Designing a minibinder against chemotaxis protein CheX

The target is chemotaxis protein CheX from Bacilli bacterium: MSGSPITALLNSVLTSIHELVTIETEKPITIQAPLVQTDYGVLVGLVGAVKGRLFILGEIGVFVQAGVAMYGMEISGEMLESFVGEFGNSVAGHTATRLYNLGISIDITPPTTMQGQVKLGGFATAIQVPFRMLNGSQGQLVLAVEEANVEA

The starting binder has 65 residues: SIVVIKRDENGDPPRAVSDDDDAEITTTVKDGIVTIRATKDGNTVIVTQPENNPEPPIVFEFIDQ

Modelled complex:
């Protein structure tokens, strides 16, 4: 028994981020472009059996709290941009490992970080999972999948 | 206004193109990292990625008001 590759991807992303930080998630929903980013975001591309993009977007406090969770310290200033990239890379990397263990082979691209208030596009539809950090900061996980292949 | 950050087929560093003359875009490359700064009406968006990132085009739009 196996779910669709998209379902496996979504569950793997959720499990991976929960391993790194404590968050409360809301129900996944389908959205259309554009995505609104308030402060910071990171994008990691997915290639292989699943082709698409993983976005992690949120208020600055999401990434500050993630830094506390992962490194035990508050990261700020220019160092925060570097950490946002590393956070995206860690979530995506854990996801790729989980999918590999399920027989779904993907690779990830290096992270792209984005600062500022912006509408993000380049996709038609995506799966959005809103979430909240313990400190109340709000964020979202977004999966924009172009292709998903079931290995024969 | 729409800004597209893309890489051409020749493997050149990513660059931003915009259909909006009021948007000011600068691109800086340092230590293999490309930083693209786009500013319009006092709003700044900064995108940072490695020079050799194979990512598909990034499309973004400034938020009005």
């Amino acid at each position: 028994m196996s779910g669709s590759p998209i379902t496996a991807l979504l569950n793997s992303v959720l499990t991976s981020i929960h391993e790194l930080v404590t968050i409360e998630t809301e129900k996944p929903i389908t959205i259309q472009a554009p995505l609104v980013q308030t402060d910071y975001g990171v994008l990691v591309g997915l290639v292989g059996a699943v082709k698409g993009r993983l976005f992690i977007l949120g208020e600055i406090g999401v990434f500050v709290q993630a830094g506390v969770a992962m490194y035990g310290m508050e990261i700020s200033g220019e160092m925060l941009e570097s950490f946002v990239g590393e956070f995206g890379n860690s979530v995506a990397g854990h996801t790729a490992t989980r999918l590999y263990n399920l027989g779904i082979s993907i690779d990830i691209t290096p992270p792209t970080t984005m600062q500022g208030q912006v509408k993000l596009g380049g996709f038609a539809t995506a799966i959005q999972v809103p979430f909240r950090m313990l400190n109340g900061s709000q964020g979202q996980l977004v999966l924009a999948v172009e292709e998903a292949n079931v290995e024969a | 206004s729409i800004v597209v950050i893309k890489r051409d087929e020749n493997g050149d560093p990513p660059r931003a193109v915009s259909d909006d003359d009021d948007a000011e875009i600068t691109t800086t490359v340092k230590d293999g990292i490309v930083t693209i700064r786009a500013t319009k009406d006092g709003n700044t968006v900064i995108v940072t990625q490695p020079e050799n990132n194979p990512e598909p085009p990034i499309v973004f739009e400034f938020i009005d008001q």

All structures and binding effects described here are computed predictions, not measurements.

1. The variant puts asparagine in place of Glu55, glutamine in place of Ile58 and asparagine in place of Val59. The predicted verdict is neutral for binding. Binder residue 55 leaves target Leu43 and Gly45 to hydrogen-bond with target Thr109. Gln58 still touches target Leu43 and adds hydrogen bonds to target Arg53 and Gly121, while Asn59 keeps its backbone pairing. Gains and losses may cancel, and the starting design remains the parent sequence.

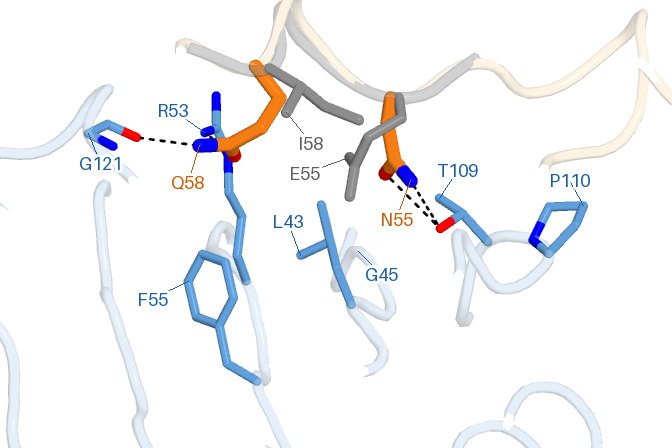
Asparagine in place of Glu55 and glutamine in place of Ile58, with old side chains gray, new ones orange and target residues, including Leu43, Arg53 and Thr109, blue. Throughout, dashed lines are the polar contacts of just the one model drawn; the text counts only contacts that most of the models share.

2. Lysine in place of Thr48, with glutamine in place of Glu55, yields a tighter predicted binder. Lys48 turns a simple contact with target Glu81 into a salt bridge, pairing opposite charges. Gln55 stays against target Leu43 and trades a hydrogen bond to target Gly45 for bonds to target Thr112 and the Pro110 backbone. Either mutation could explain the gain, and both enter the parent sequence.

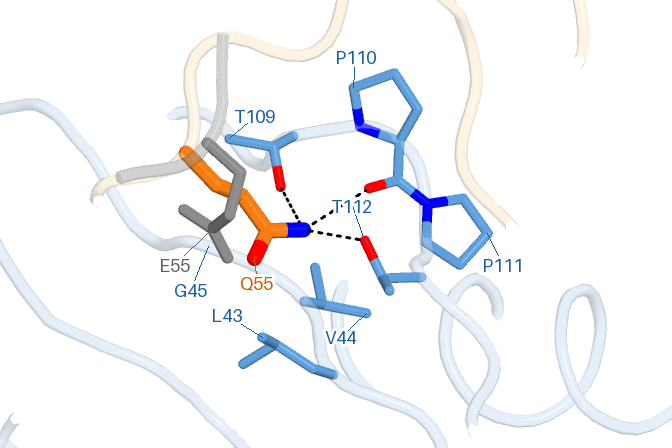
Glutamine in place of Glu55, near target Leu43, Pro110 and Thr112.

3. A variant with isoleucine in place of Val45, tyrosine in place of Ile46 and alanine in place of Val47 is predicted to perform worse than the parent sequence. Ile45 and Tyr46 preserve the contacts with target Val118 and Gln115, but Ala47 hardly reaches target Met114, where valine rested. That lost hydrophobic contact is a plausible cause, and the mutations are dropped.

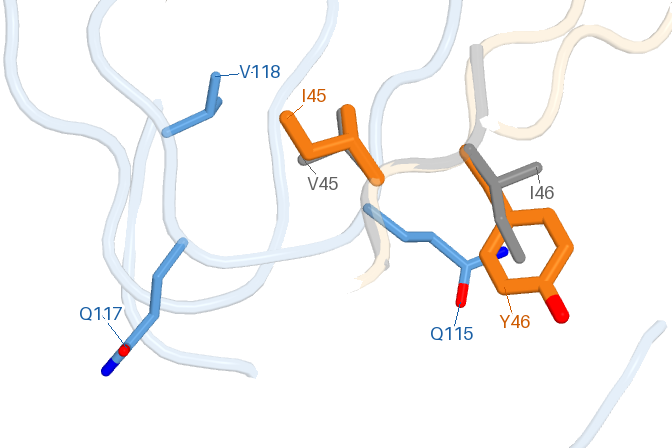
Tyrosine in place of Ile46 and isoleucine in place of Val45, near target Gln115 and Val118.

4. The mutations are valine in place of Thr44, leucine in place of Asn53 and glutamate in place of Gln55. They are predicted to destabilize binding. Binder residues 53 and 55 both lose their hydrogen bonds to target Pro110 and Thr112, and Glu55 bonds to target Gly45 and Thr109 instead. Neither leucine nor charged glutamate has a side-chain donor for a backbone carbonyl, which may explain the decline. The parent sequence stands.

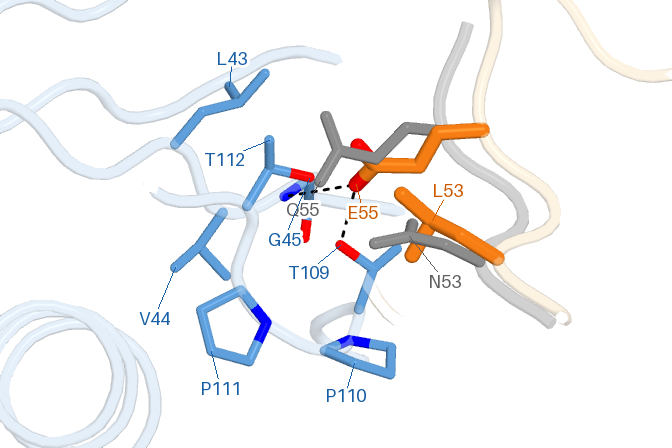
Glutamate in place of Gln55 and leucine in place of Asn53, near target Thr109, Pro110 and Thr112.

5. Tyrosine in place of Val47, with serine in place of Ile63, yields a much looser predicted binder and is discarded. Ser63 gives up most of isoleucine's contact with target residues 117 to 119. Tyr47 keeps target Met114 and reaches target Thr112, which binder Ile58 no longer touches. Lost packing at 63 and crowding at 47 may both contribute.

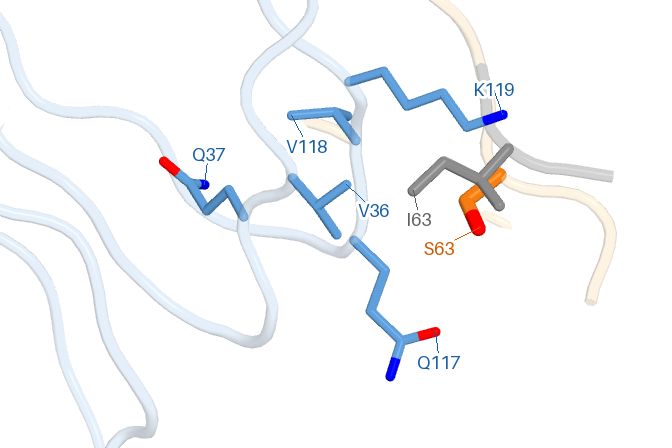
Serine in place of Ile63, near target Gln117, Val118 and Lys119.

6. With valine in place of Ile46, methionine in place of Ile58 and leucine in place of Ile63, the binder is predicted to fare worse than the parent sequence. Val46 keeps its backbone bond to target Gln115 but loses the packing there. Met58 exchanges target Thr112 for Met114, while Leu63 keeps the same partners. All remain hydrophobic, suggesting that shape matters too. None is kept.

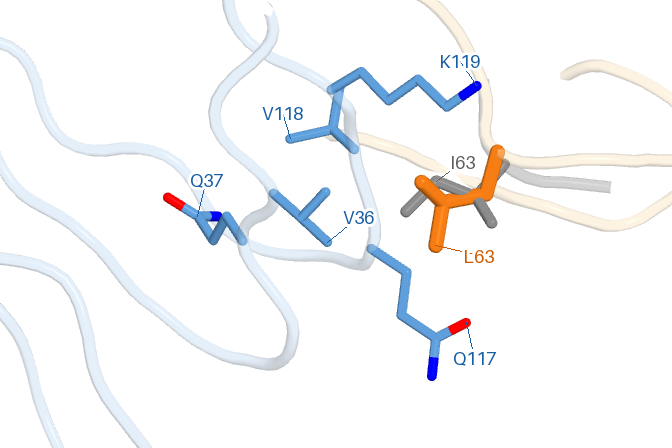
Leucine in place of Ile63, near target Gln117, Val118 and Lys119.

7. The variant puts isoleucine in place of Gln55, alanine in place of Pro56 and phenylalanine in place of Ile63. The predicted verdict is stabilizing for binding. Ile55 gives up glutamine's hydrogen bonds and lies against target Leu43 and Arg53. Ala56 gains a backbone hydrogen bond to that arginine, and the larger Phe63 reaches target Val36 while keeping isoleucine's partners. Broader nonpolar contact and a less constrained loop may share the credit. All three join the parent sequence.

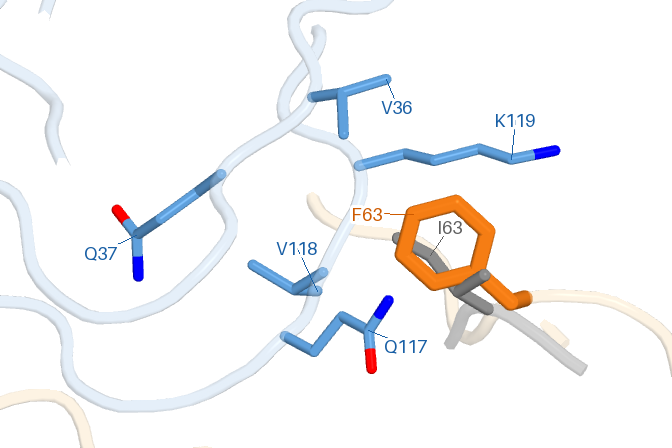
Phenylalanine in place of Ile63, near target Val36, Gln117, Val118 and Lys119.

8. Leucine in place of Asn53, with proline in place of Ala56, yields a much looser binder in the prediction. Leu53 cannot reproduce asparagine's hydrogen bonds to target Pro110 and Thr112. Pro56 touches target Arg53, but the binder backbone at 56 and 57 stops bonding to it. The loop appears to lose its polar anchors at both ends, so neither mutation is kept.

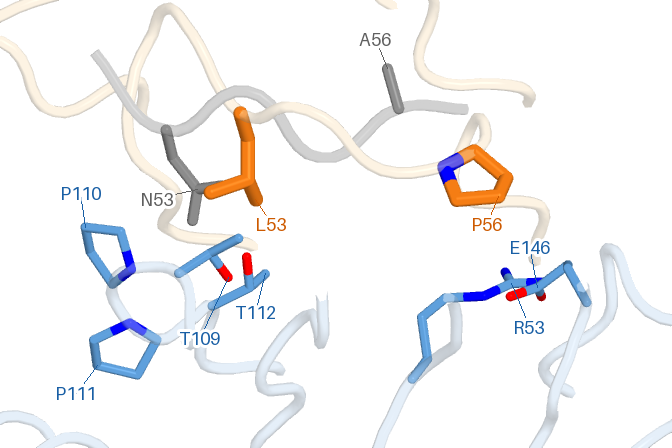
Leucine in place of Asn53 and proline in place of Ala56, near target Arg53, Pro110 and Thr112.

9. A variant with proline in place of Ala56, leucine in place of Ile58 and valine in place of Phe63 is predicted to perform worse than the parent sequence, which stays. Pro56 loses the backbone bond to target Arg53, Leu58 shifts from target Leu43 to Met114, and Val63 falls short of target Val36 and Lys119. Binder Ile55 also leaves its partners, so the cost may be spread widely.

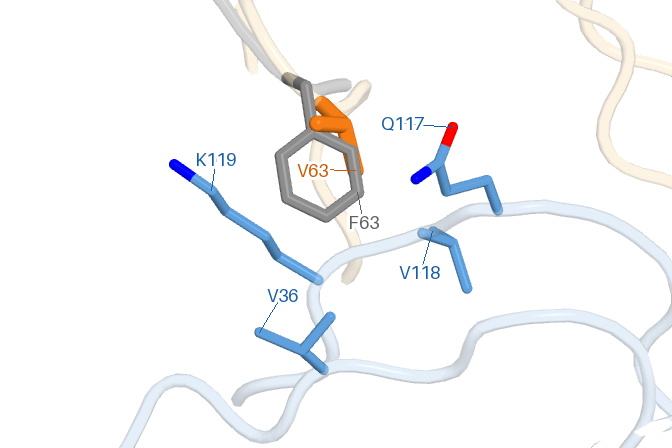
Valine in place of Phe63, near target Val36, Val118 and Lys119.

10. The mutations are methionine in place of Asn53, serine in place of Ile55 and arginine in place of Glu61. They are predicted to be neutral for binding and are not adopted. Met53 loses asparagine's hydrogen bonds and Ser55 only grazes the target, while Arg61 preserves the backbone pairing with target Lys119. Binder Ala56 now rests on target Leu43 and Arg53, and binder Ile58 on target Met114, so repacking may offset the losses.

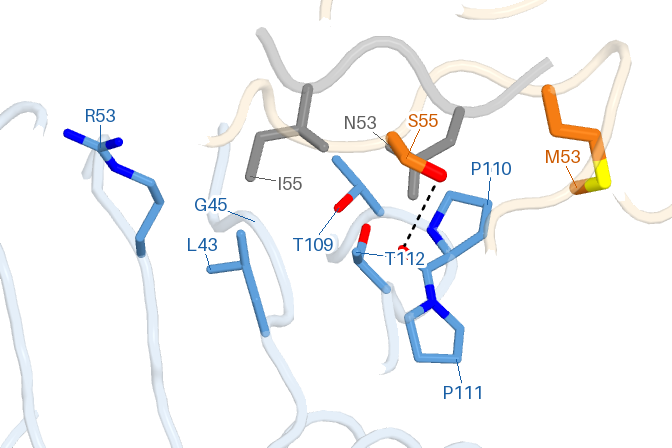
Serine in place of Ile55 and methionine in place of Asn53, near target Leu43, Arg53 and Pro110.

11. Valine in place of Thr44, glutamate in place of Ile55 and leucine in place of Ile58 yield a far looser predicted binder. The binder sits differently: Glu55 is away from target Leu43 and Arg53, and Leu58 takes up backbone pairing with target Lys119 and Gly121, previously the partners of binder residues 61 and 59. This suggests a slipped strand, though no single mutation can be blamed. The parent sequence stands.

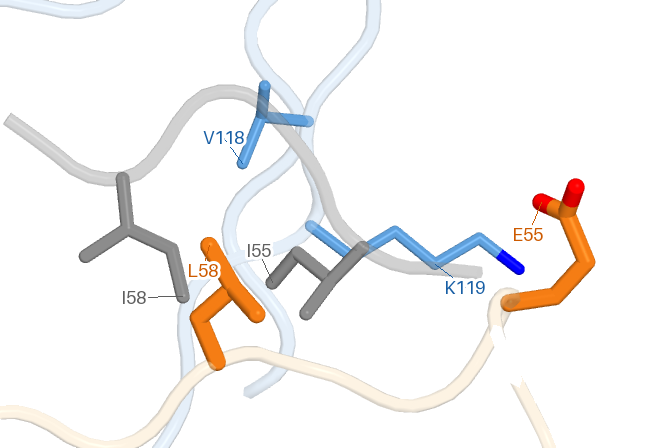
Leucine in place of Ile58 and glutamate in place of Ile55, with the old binder overlaid on the new pose near target Val118 and Lys119.

12. With leucine in place of Ile58 and proline in place of Asp64, the binder is predicted to fare far worse than the parent sequence. Leu58 loses firm contact with target Leu43, and binder Ala56 loses its bond to target Arg53. Residue 64 has no lasting target contact in either form, so any cost of proline is probably indirect, through backbone geometry. Both are dropped.

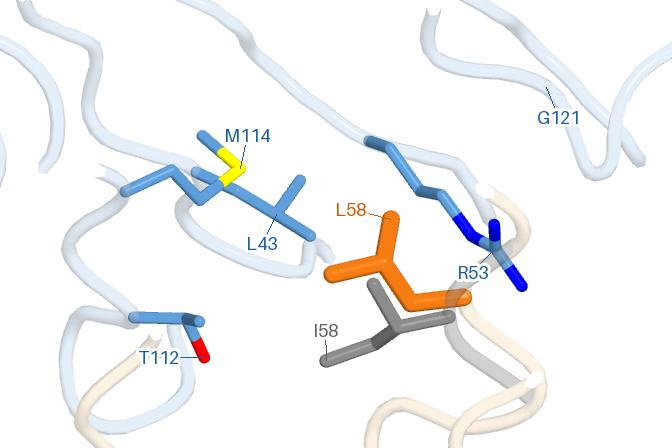
Leucine in place of Ile58, near target Leu43, Arg53 and Met114.

13. The variant puts glutamate in place of Ile55 and proline in place of Ala56. The predicted verdict is destabilizing for binding. Glu55 turns from target Leu43 and Arg53 to hydrogen-bond with target Thr109, forming no salt bridge with the arginine. Pro56 again lacks alanine's backbone bond. The new polar contact apparently cannot repay these losses, and the parent sequence is unchanged.

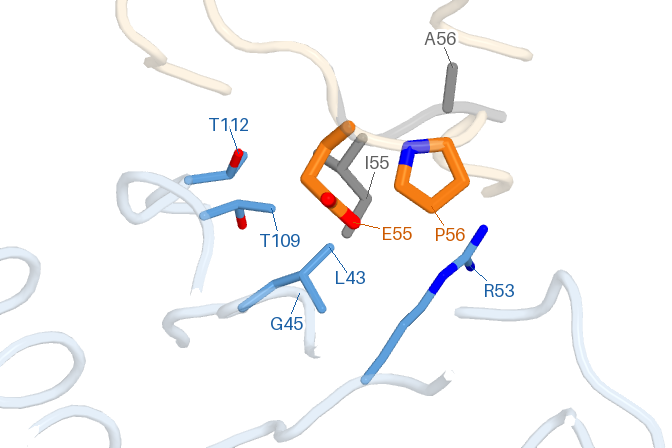
Glutamate in place of Ile55 and proline in place of Ala56, near target Leu43, Arg53 and Thr109.

14. Lysine in place of Glu24, with leucine in place of Ile58, yields a looser predicted binder and is set aside. Residue 24 makes no stable target contact. Leu58 moves from target Leu43 to Met114, and binder Ile55 loses target Arg53. Leucine is the likelier cause: it branches one carbon farther from the backbone than isoleucine and may fit this spot less well.

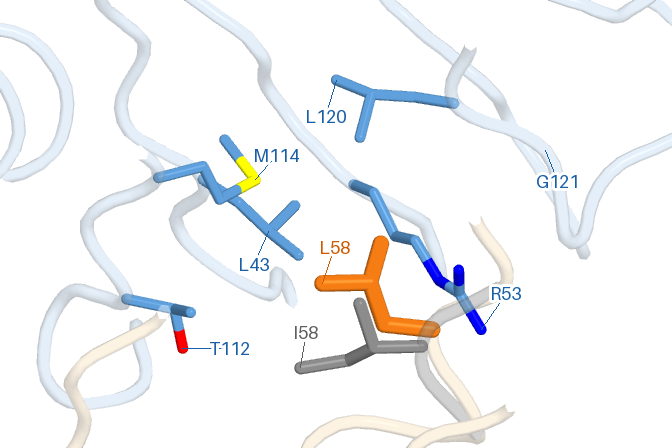
Leucine in place of Ile58, near target Leu43, Met114 and Leu120.

15. A variant with leucine in place of Asn53, proline in place of Ala56 and valine in place of Phe63 is predicted to perform worse than the parent sequence, which is retained. The loop loses hydrogen bonds to target Pro110, Thr112 and Arg53, and Val63 loses target Val36 and Lys119. The decline is smaller than in variant 8 despite the extra mutation, which the contacts do not clearly explain.

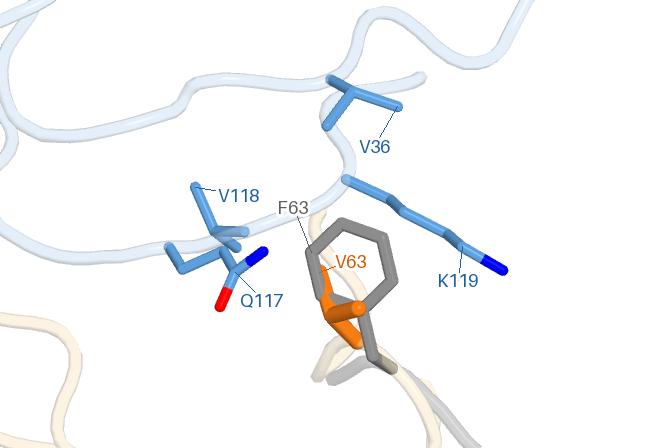
Valine in place of Phe63, near target Val36, Gln117 and Lys119.

16. The mutations are arginine in place of Val45 and leucine in place of Phe60. They are predicted to destabilize binding greatly and are discarded. Both residues still touch target Val118; Arg45 adds a hydrogen bond to the target Gln117 backbone, and Leu60 reaches target Leu120. However, binder residues 53, 55 and 59 lose packing partners. The original pair may seat the binder better, though the contacts alone hardly explain so large a drop.

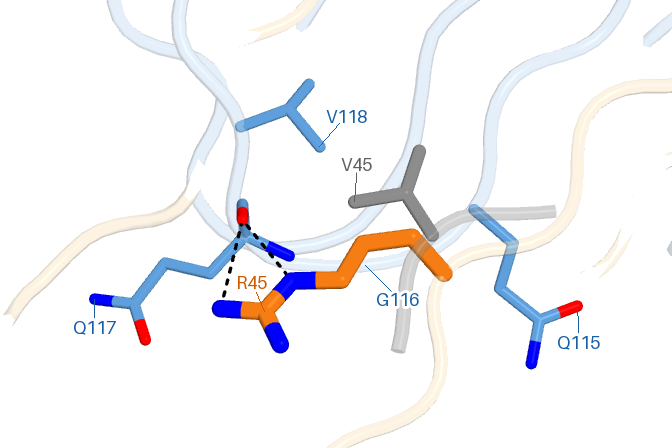
Arginine in place of Val45, near target Gly116, Gln117 and Val118.

17. Isoleucine in place of Lys48, with proline in place of Glu61, yields a looser predicted binder. Ile48 keeps the backbone bond to target Thr113 but forfeits the salt bridge with target Glu81. Pro61, which has no backbone amide hydrogen, loses the pairing with target Lys119. Binder Ile58 also leaves target Leu43. Either mutation could be costly, and neither is kept.

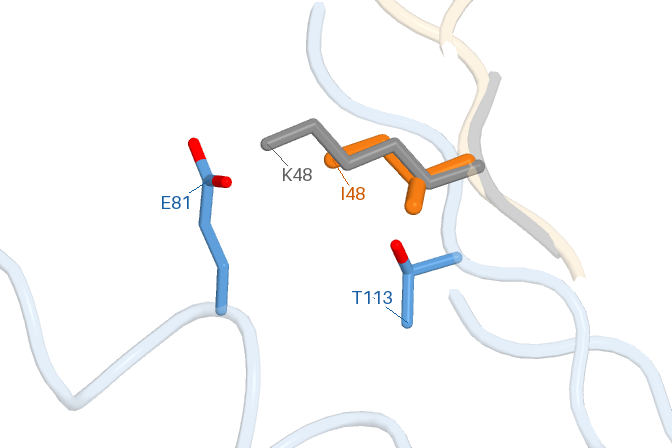
Isoleucine in place of Lys48, near target Glu81 and Thr113.

18. With isoleucine in place of Val3, glutamate in place of Thr26 and valine in place of Thr44, the binder is predicted to fare worse than the parent sequence, which stays. Residues 3 and 26 make no lasting target contact, and residue 44 only brushes target Gln115 and Gly116 before and after. The contacts do not explain this result.

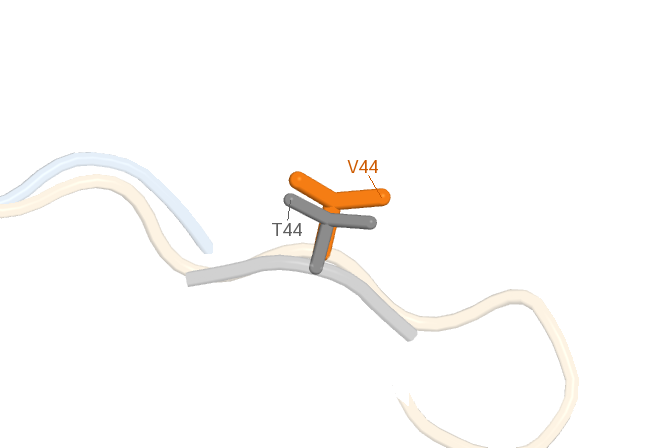
Valine in place of Thr44, with no target residue close enough to draw.

19. The variant puts aspartate in place of Asn52 and glutamate in place of Ile58. The predicted verdict is strongly destabilizing for binding. Asp52 loses a marginal contact with target Pro110. Glu58 leaves target Leu43 for Gly122, and binder Pro57 loses its bond to target Arg53. A charge probably suits this nonpolar spot poorly, whereas uncharged glutamine keeps the Leu43 contact in variant 1. Both mutations are dropped.

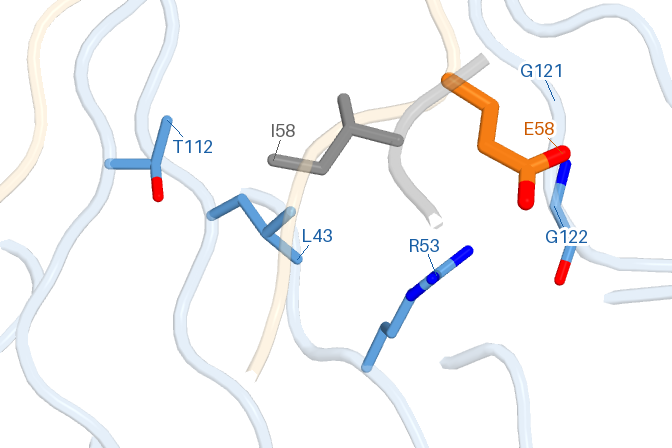
Glutamate in place of Ile58, near target Leu43, Arg53 and Gly122.

The best design is variant 7, which carries Lys48, Ile55, Ala56 and Phe63 and is predicted to bind far better than the start, with a confidently modelled interface: SIVVIKRDENGDPPRAVSDDDDAEITTTVKDGIVTIRATKDGNTVIVKQPENNPIAPIVFEFFDQ

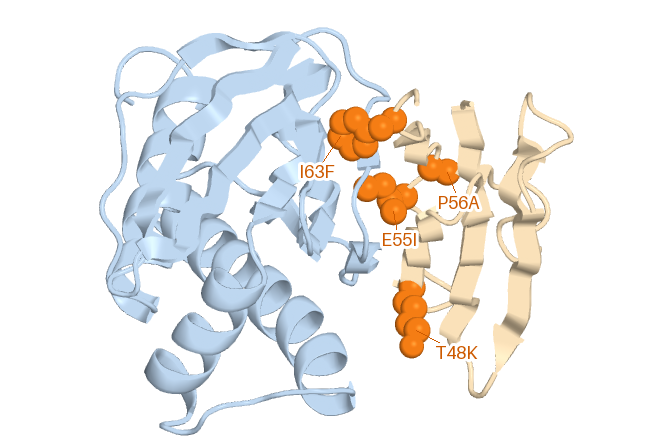
The final complex, with the target pale blue, the binder pale orange and side chains that differ from the start as orange spheres.

The predictions favor a binder that pairs its strands with the CheX backbone: binder residues 46 and 48 with target Gln115 and Thr113, and binder residues 59 and 61 with target Gly121 and Lys119. Around that frame they favor well-fitted hydrophobic side chains, with Val45 and Phe60 on target Val118, Val47 on target Met114, isoleucine at 58 on target Leu43, and a large aromatic at 63 reaching target Val36. A positive charge at 48 complements target Glu81. In the binder loop, they favor Asn53 bonding to target Pro110 and Thr112, with Ile55 and Ala56 engaging target Arg53, although methionine at 53 and serine at 55 are tolerated in one combination.

The predictions disfavor glutamate at binder positions 55 or 58, leucine at 53 or 58, proline at 56 or 61, and small side chains at 63. Variants that alter Val45, Val47 or Phe60, or put valine at 44, also fare worse. Because every variant combines mutations, each single-position preference remains an inference.